# Tuning a minibinder against a DUF2087 protein

A tyrosine in a loop, with glutamates, lysines and small hydrophobic side chains for company, marks the site on our target: a DUF2087 domain-containing protein from the Terrabacteria group. The binder is a helical miniprotein of 86 residues.

The target sequence, which may be one domain of the protein: MHDFSKLKNYLDVEGRVKQFPSKRNKGKLQKLVLEYLADKFEPGVIYTEKEVNALLNQHHTFTDPAMLRREMFENGLIHRKSDGSEYWCSYTHTNSA

The starting binder: SERMERKLRRLVRKYINRLMKAGSAEEAAAILERIMREMGFEISPELRQKLMKGAQRVQILKGALSAEELAGLAFRMLARQIRQLQ

Predicted complex (target, then binder):
Amino acid sequence: MHDFSKLKNYLDVEGRVKQFPSKRNKGKLQKLVLEYLADKFEPGVIYTEKEVNALLNQHHTFTDPAMLRREMFENGLIHRKSDGSEYWCSYTHTNSA
Amino acid sequence: SERMERKLRRLVRKYINRLMKAGSAEEAAAILERIMREMGFEISPELRQKLMKGAQRVQILKGALSAEELAGLAFRMLARQIRQLQ
Repeated sequence: MHDFSKLKNYLDVEGRVKQFPSKRNKGKLQKLVLEYLADKFEPGVIYTEKEVNALLNQHHTFTDPAMLRREMFENGLIHRKSDGSEYWCSYTHTNSA
Repeated sequence: SERMERKLRRLVRKYINRLMKAGSAEEAAAILERIMREMGFEISPELRQKLMKGAQRVQILKGALSAEELAGLAFRMLARQIRQLQ
């Protein structure tokens, strides 16, 4: 289980990310937000971009799923085919074949 | 297996209208459990928890997806679970 208690001021009462943190402290808080969002995906399931956006939109309030997808991709939390047709999340505590 | 995938796809199509009509994650989870039982799997506490998480995603995404798109997602999620059980 992840400890997301440090995100208290970045979540609304429904658990949605209400703002994206600054890059202070080498972006550690940004990465924690992205890990929180990655936890909403089932590891190893293939999602369409439409499905990724829909999941992200239910878990944040500022309507910027493209930025969140890009940050998740750059942090290795989500992967994609180069044409954007398939996305999958690799972040998990239980990576097994 | 191709036989497992054909059976699973048939079962997802059988239940997709009930999934679209489910009014809660709990109702959607019961439908996913029924599909897994009809595939021949016992529902362990660990599987039930994973199916509940899958059901929560179904409830979120059905507002954005057509019935056909949702059936594809349900198939992909359940096929993944079956591969992990084998």

That tyrosine is Tyr47. The site takes in its loop, from Phe41 to Thr48, and nearby helical residues, including Lys50, Glu51, Leu55 and Gln58. The binder faces them with helix 3, helix 4 and the connecting loop.

All structures and effects on binding here come from computed models of the complex, and none is measured. Each step makes one mutation in the incumbent, the best design so far, and is compared with it.

## Step 1: L73M

Problem: What happens when Leu73, on the binder's helix 4, becomes methionine?

Solution: L73M makes predicted affinity much lower. Leucine rests against the target's Tyr47, whereas the methionine variant cannot be placed on the target with confidence. Both side chains are hydrophobic, so the position seems to care about shape, and a flexible, unbranched chain may cover the ring poorly. The starting design remains the incumbent.

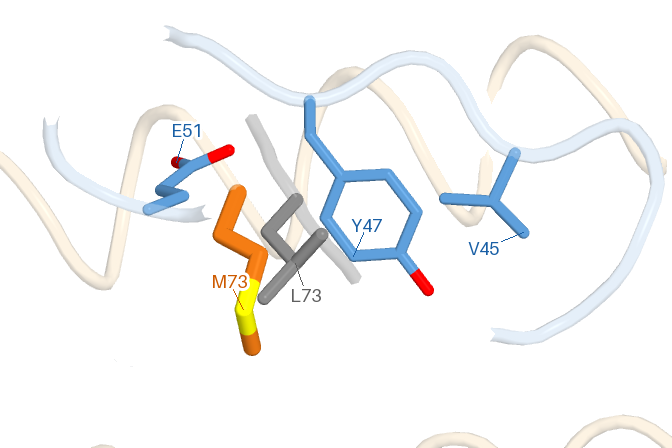
L73M with the old side chain in gray, the new one in orange, and the target's Val45, Tyr47 and Glu51 in blue. The close-ups each come from a single predicted structure, whose polar contacts are dashed; the discussion ignores those that don't recur across predictions.

## Step 2: R80H

Problem: How does histidine compare with Arg80, farther along the binder's helix 4?

Solution: R80H is predicted to improve binding greatly, and it is carried forward. Like arginine, histidine hydrogen-bonds to the backbone of the target's Pro43 and lies against Gly44 and Val45. These unchanged contacts do not explain the gain, though a compact ring might settle against this turn with less loss of freedom than a long chain.

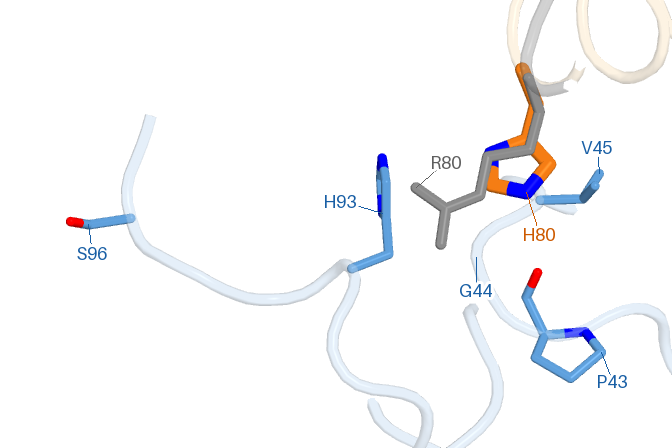
R80H beside the target's Pro43, Gly44 and Val45.

## Step 3: L65I

Problem: What if Leu65, in the binder's loop, becomes its isomer isoleucine?

Solution: Predicted affinity is lower with L65I, so leucine stays. Either residue leans on the target's Lys50 and Glu51, and the binder's Arg57 even gains contact with the target's Leu55. The contacts show no clear cause; branching closer to the backbone may suit the loop less well.

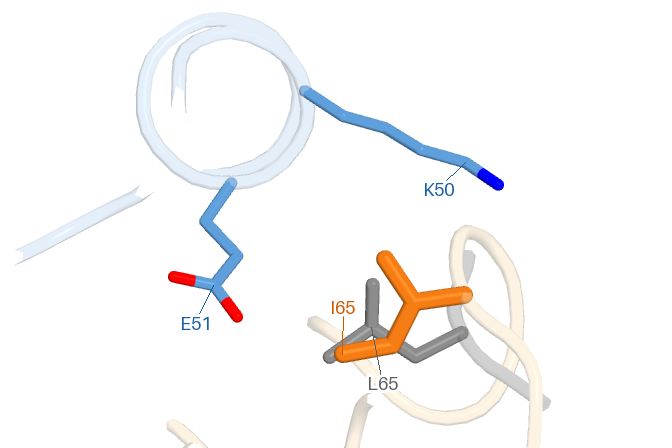
L65I next to Lys50 and Glu51 of the target.

## Step 4: L73R

Problem: How does the binder respond to arginine in place of Leu73?

Solution: L73R is predicted to impair binding severely and is dropped. In the incumbent, leucine touches the target's Tyr47 and Glu51. Arginine keeps that packing, adding salt bridges to Glu42 and Glu51 and hydrogen bonds to Tyr47 and the Ile46 backbone. Meanwhile, the binder's Arg57 loses its own salt bridge to Glu42. The new polar contacts may not repay the cost of taking a charge out of water.

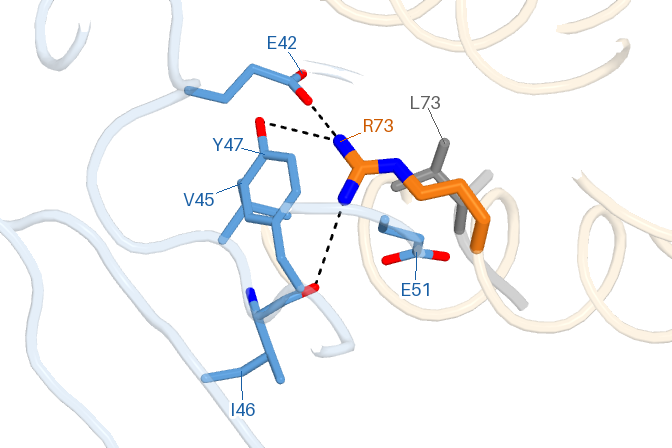
L73R among the target's Glu42, Ile46, Tyr47 and Glu51.

## Step 5: H80Y

Problem: What does a larger ring, tyrosine, do in place of the binder's His80?

Solution: H80Y lowers predicted affinity, and histidine is retained. The hydrogen bond to the target's Pro43 backbone survives, as does the packing against Gly44 and Val45. Arginine, histidine and tyrosine all find the same partners, so the difference may lie in fit, with the smallest of them suiting the turn best.

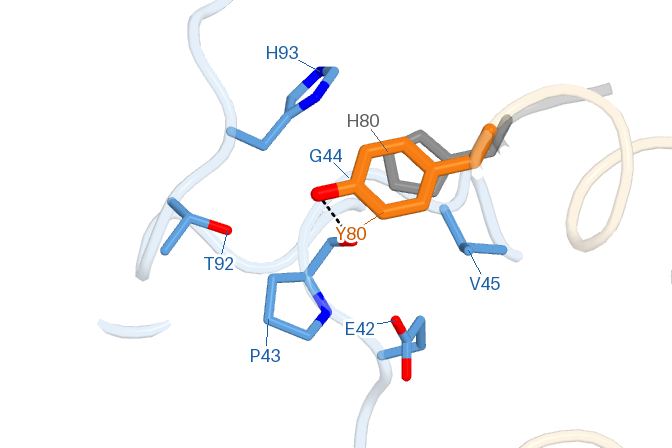
H80Y near the target's Glu42, Pro43, Gly44 and Val45.

## Step 6: L65K

Problem: What follows from exchanging the binder's loop residue Leu65 for lysine?

Solution: With L65K, predicted affinity is far lower, and the incumbent stands. Leucine lies along the target's Lys50 and Glu51, but the variant has no reliable bound arrangement. Charged residues have hydrocarbon stems that a leucine can cover, while a lysine here would plausibly bring its positive charge too near that of Lys50.

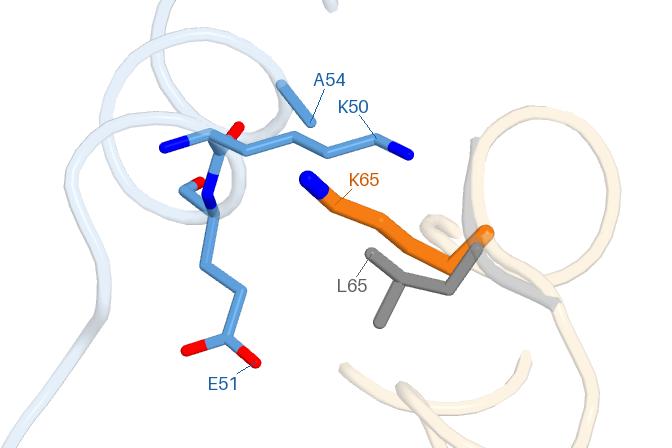
L65K laid onto the earlier design's pose, with the target's Lys50, Glu51 and Ala54.

## Step 7: R76N

Problem: How does short, neutral asparagine fare in place of Arg76 on the binder's helix 4?

Solution: R76N is predicted to impair binding sharply, so arginine stays. Arg76 touches the target's Ile46, hydrogen-bonds to its backbone and forms a salt bridge with Glu51. Asparagine preserves the Ile46 contacts but loses the salt bridge, which points to the charge pair as a major part of arginine's contribution.

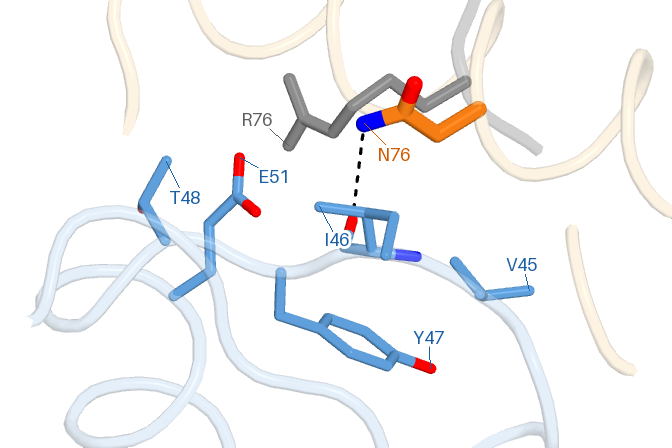
R76N alongside the target's Ile46, Tyr47 and Glu51.

## Step 8: R76D

Problem: What if the binder's Arg76 becomes aspartate, reversing its charge?

Solution: Predicted affinity is much lower for R76D, which is set aside. The modelled complex is too uncertain to say what replaces arginine's contacts with the target's Ile46 and Glu51. Aspartate cannot form a salt bridge with a glutamate and would probably repel it.

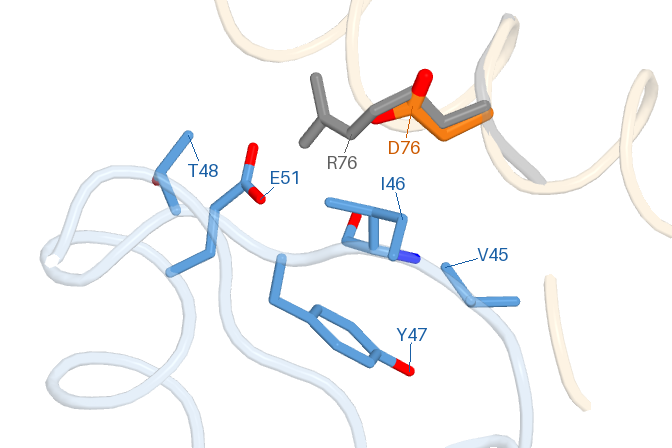
R76D superimposed on the earlier design's pose, near the target's Ile46, Thr48 and Glu51.

## Step 9: L73K

Problem: What is the effect of lysine at the binder's Leu73?

Solution: L73K gives far lower predicted affinity and is not kept. Where leucine sits against the target's Tyr47 and Glu51, lysine yields no dependable placement. Methionine, arginine and lysine are all long and flexible, and since methionine is neutral, charge alone is unlikely to account for their shared result.

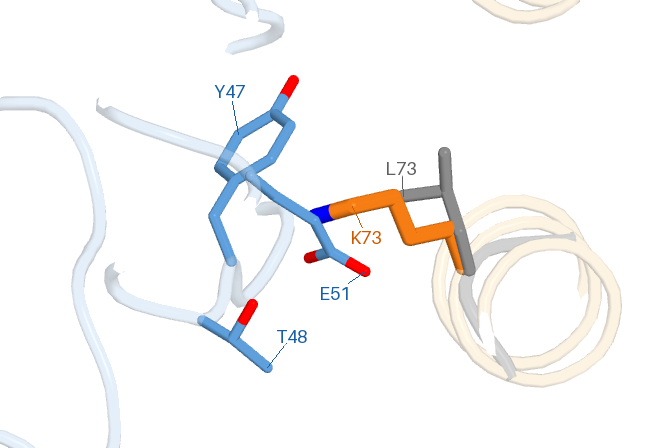
L73K overlaid on the earlier design's pose, with the target's Tyr47, Thr48 and Glu51.

## Step 10: R76I

Problem: How does hydrophobic isoleucine compare with the binder's Arg76?

Solution: R76I is predicted to impair binding heavily, leaving the incumbent in place. No trustworthy bound structure emerges. Isoleucine's side chain can supply neither the hydrogen bond to the target's Ile46 backbone nor the salt bridge to Glu51, and hydrophobic bulk appears to be no substitute.

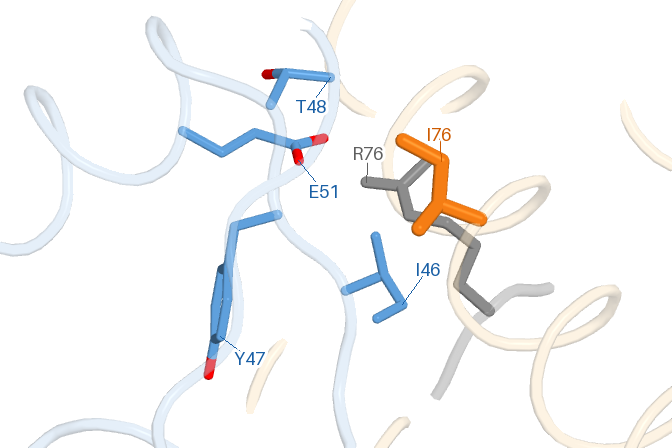
R76I with Ile46, Tyr47, Thr48 and Glu51 of the target.

## Step 11: G63K

Problem: What happens when Gly63, near the end of the binder's helix 3, becomes lysine?

Solution: Predicted affinity is higher with G63K, which joins R80H in the incumbent. Glycine has no consistent contact with the target, and lysine only grazes the target's Gln58. So light a touch hardly explains the gain. Lysine favors helices more than glycine does, so it may also steady this part of the binder.

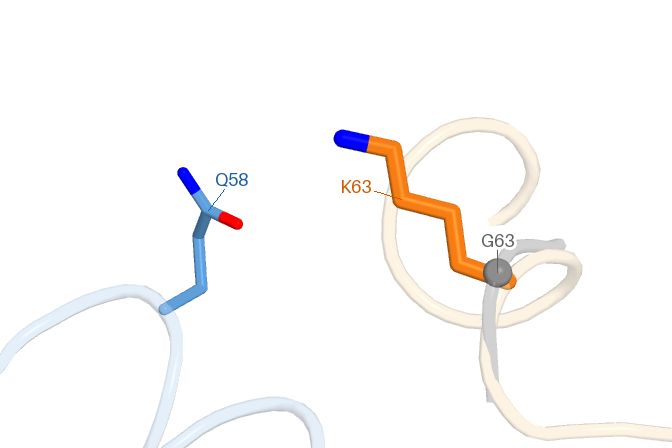
G63K and the target's Gln58.

## Step 12: A79S

Problem: What does serine's hydroxyl do in place of Ala79 on the binder's helix 4?

Solution: A79S leaves predicted affinity essentially unchanged. Neither alanine nor serine makes lasting contact with the target, even though the position adjoins the binder's His80. A small change outside the contact surface apparently matters little, and the incumbent keeps alanine.

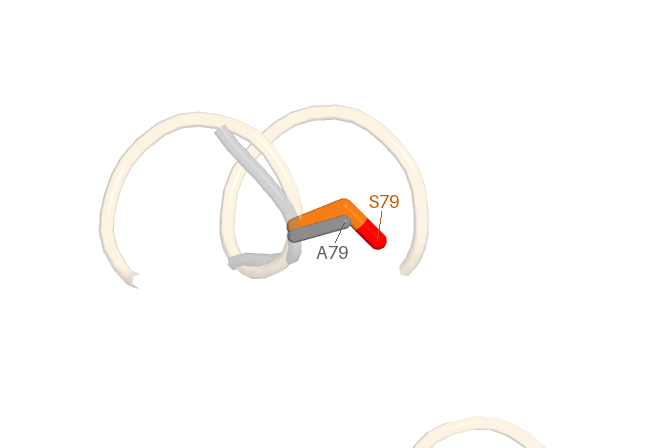
A79S, with no target residue close enough to be drawn.

## Step 13: L73Y

Problem: How does aromatic tyrosine fare in place of the binder's Leu73?

Solution: L73Y makes predicted affinity much higher and enters the incumbent. Tyrosine meets the same target residues as leucine, Tyr47 and Glu51. Elsewhere, the binder's Gln81 gains a hydrogen bond to the target's Glu42, while the binder's Leu61 loses touch with the target's Ala54. A broad, rigid ring may cover this patch more fully than leucine, without the flexibility of methionine, arginine or lysine.

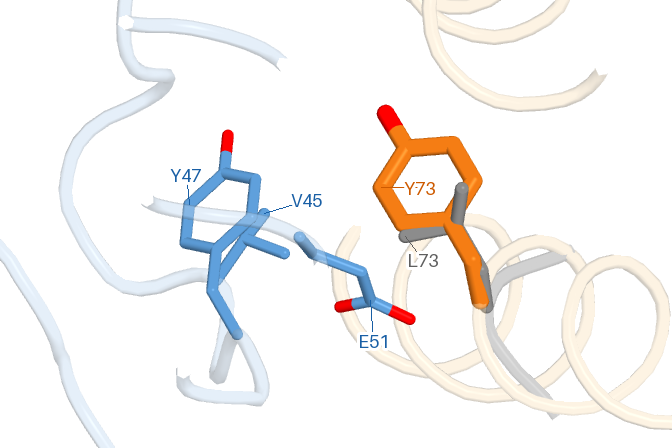
L73Y beside the target's Val45, Tyr47 and Glu51.

## Step 14: L65E

Problem: What if the binder's loop carries negatively charged glutamate instead of Leu65?

Solution: L65E is predicted to impair binding greatly and is discarded. Leucine's packing against the target's Lys50 and Glu51 gives way to an uncertain complex. Glutamate could in principle pair with Lys50, but it would also sit near Glu51. With both charges faring badly, a nonpolar side chain looks the better match.

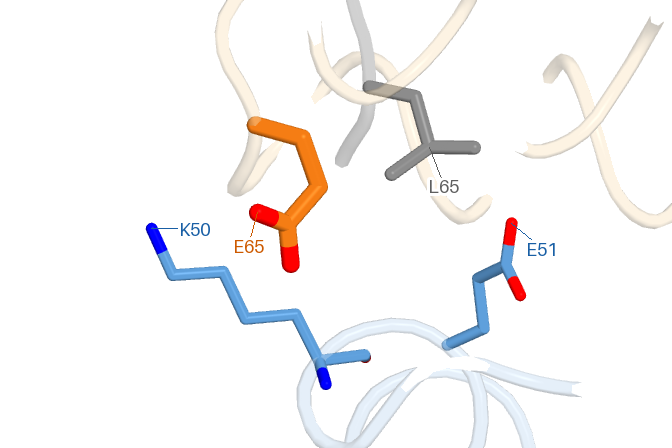
L65E near the target's Lys50 and Glu51.

## Step 15: I60S

Problem: What comes of turning Ile60, on the binder's helix 3, into serine?

Solution: I60S has lower predicted affinity, so isoleucine remains. Ile60 spans Leu55 and Gln58 on the target's helix, whereas the small, polar serine reaches only Gln58. Losing the hydrophobic contact with Leu55 is the likely cost.

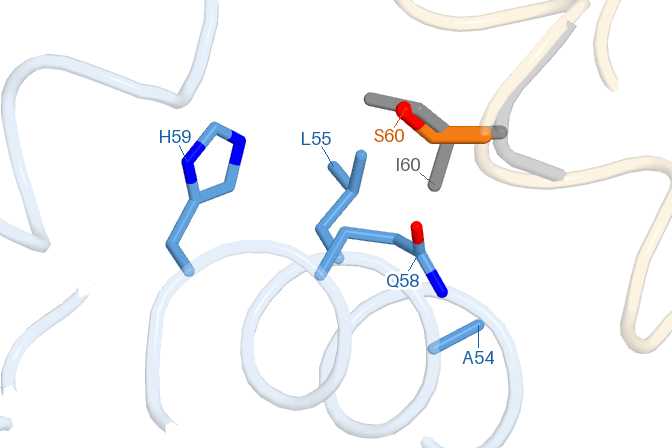
I60S with the target's Ala54, Leu55, Gln58 and His59.

## Step 16: R57Q

Problem: How does neutral glutamine compare with Arg57 on the binder's helix 3?

Solution: R57Q is predicted to impair binding and is not adopted. Both residues hydrogen-bond to the backbone of the target's Lys40 and touch Leu55. Glutamine gives up Glu42 and instead packs against and hydrogen-bonds to Tyr47. The binder's Lys53 also picks up contact with the target's Glu42 and a hydrogen bond to the Phe41 backbone. These additions apparently fall short of replacing a long, positive side chain beside Glu42.

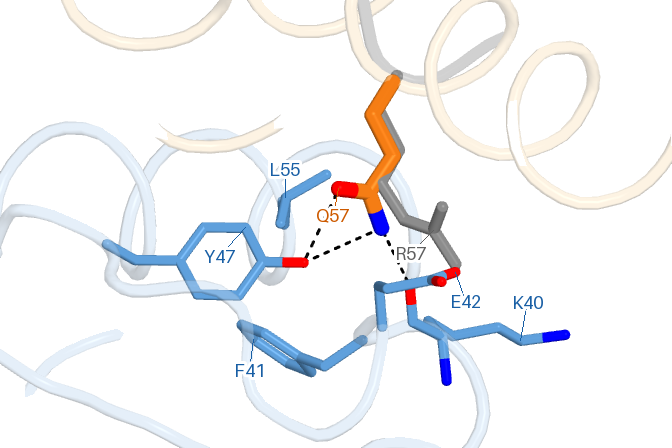
R57Q among the target's Lys40, Phe41, Glu42, Tyr47 and Leu55.

## Step 17: I60F

Problem: What does the larger phenylalanine do in place of the binder's Ile60?

Solution: Predicted affinity is lower with I60F, and the incumbent holds. The ring keeps isoleucine's contacts with the target's Leu55 and Gln58 and extends to His59, so lost contacts are not the explanation. Taken with serine, this suggests that a medium-sized hydrophobic side chain fits best.

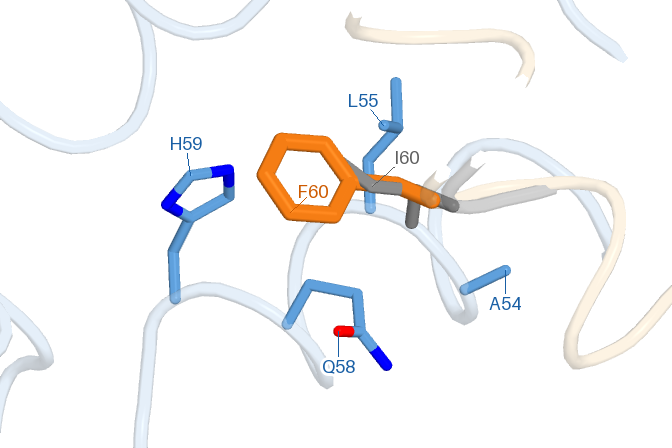
I60F alongside Leu55, Gln58 and His59 of the target.

## Step 18: L65K

Problem: How does lysine at Leu65 fare now that the binder also carries G63K and L73Y?

Solution: L65K again gives much lower predicted affinity, so leucine is kept. The incumbent's loop rests on the target's Lys50 and Glu51, while the variant cannot be positioned reliably. The gains elsewhere do not seem to offset a charge at this spot.

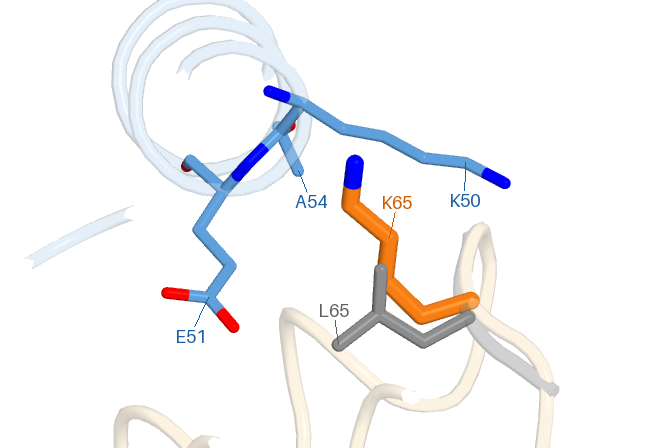
L65K placed on the earlier design's pose, beside the target's Lys50, Glu51 and Ala54.

## The final design: G63K, L73Y and R80H

The best design overall is: SERMERKLRRLVRKYINRLMKAGSAEEAAAILERIMREMGFEISPELRQKLMKGAQRVQILKKALSAEELAGYAFRMLAHQIRQLQ

Its predicted affinity is much higher than that of the starting binder, and its interface is modelled with confidence.

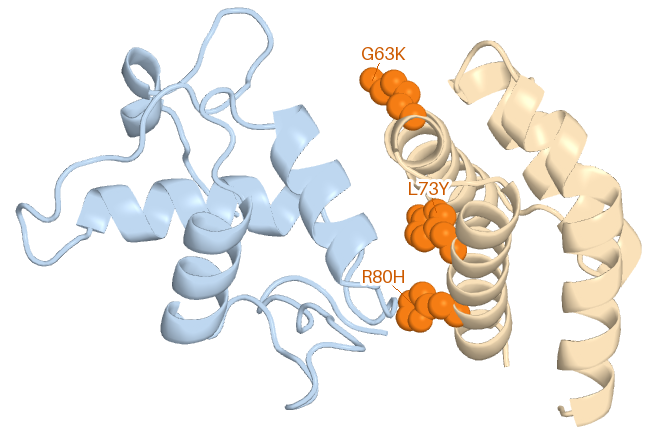
The whole final complex, with the target in pale blue, the binder in pale orange and the side chains from G63K, L73Y and R80H as orange spheres.

## What this target wants from a binder

On the binder's helix 4, the predictions favor tyrosine at position 73, against the target's Tyr47 and Glu51, and compact histidine at 80, against the turn from Pro43 to Val45. Between them they strongly favor Arg76, which reaches both the target's Ile46 backbone and Glu51. The binder's Glu69 pairs with the target's Lys50, and its Gln81 hydrogen-bonds to the target's Glu42, although no step tests either.

In the binder's loop and helix 3, the preference is for medium-sized hydrophobic residues: Leu65 over the target's Lys50 and Glu51, and Ile60 over Leu55 and Gln58. The binder's untested Leu61 adds packing nearby. Arginine is favored over glutamine at position 57, and lysine over glycine at 63, where it hydrogen-bonds to the target's Gln58 in the final model.

The predictions argue most strongly against long, flexible side chains at binder position 73, either charge at 65, and giving up the salt bridge at 76. Serine or phenylalanine at 60 and isoleucine at 65 carry smaller penalties. Extra contacts are a poor guide here, since the largest predicted gains come from side chains that keep the same partners and meet them with a different shape.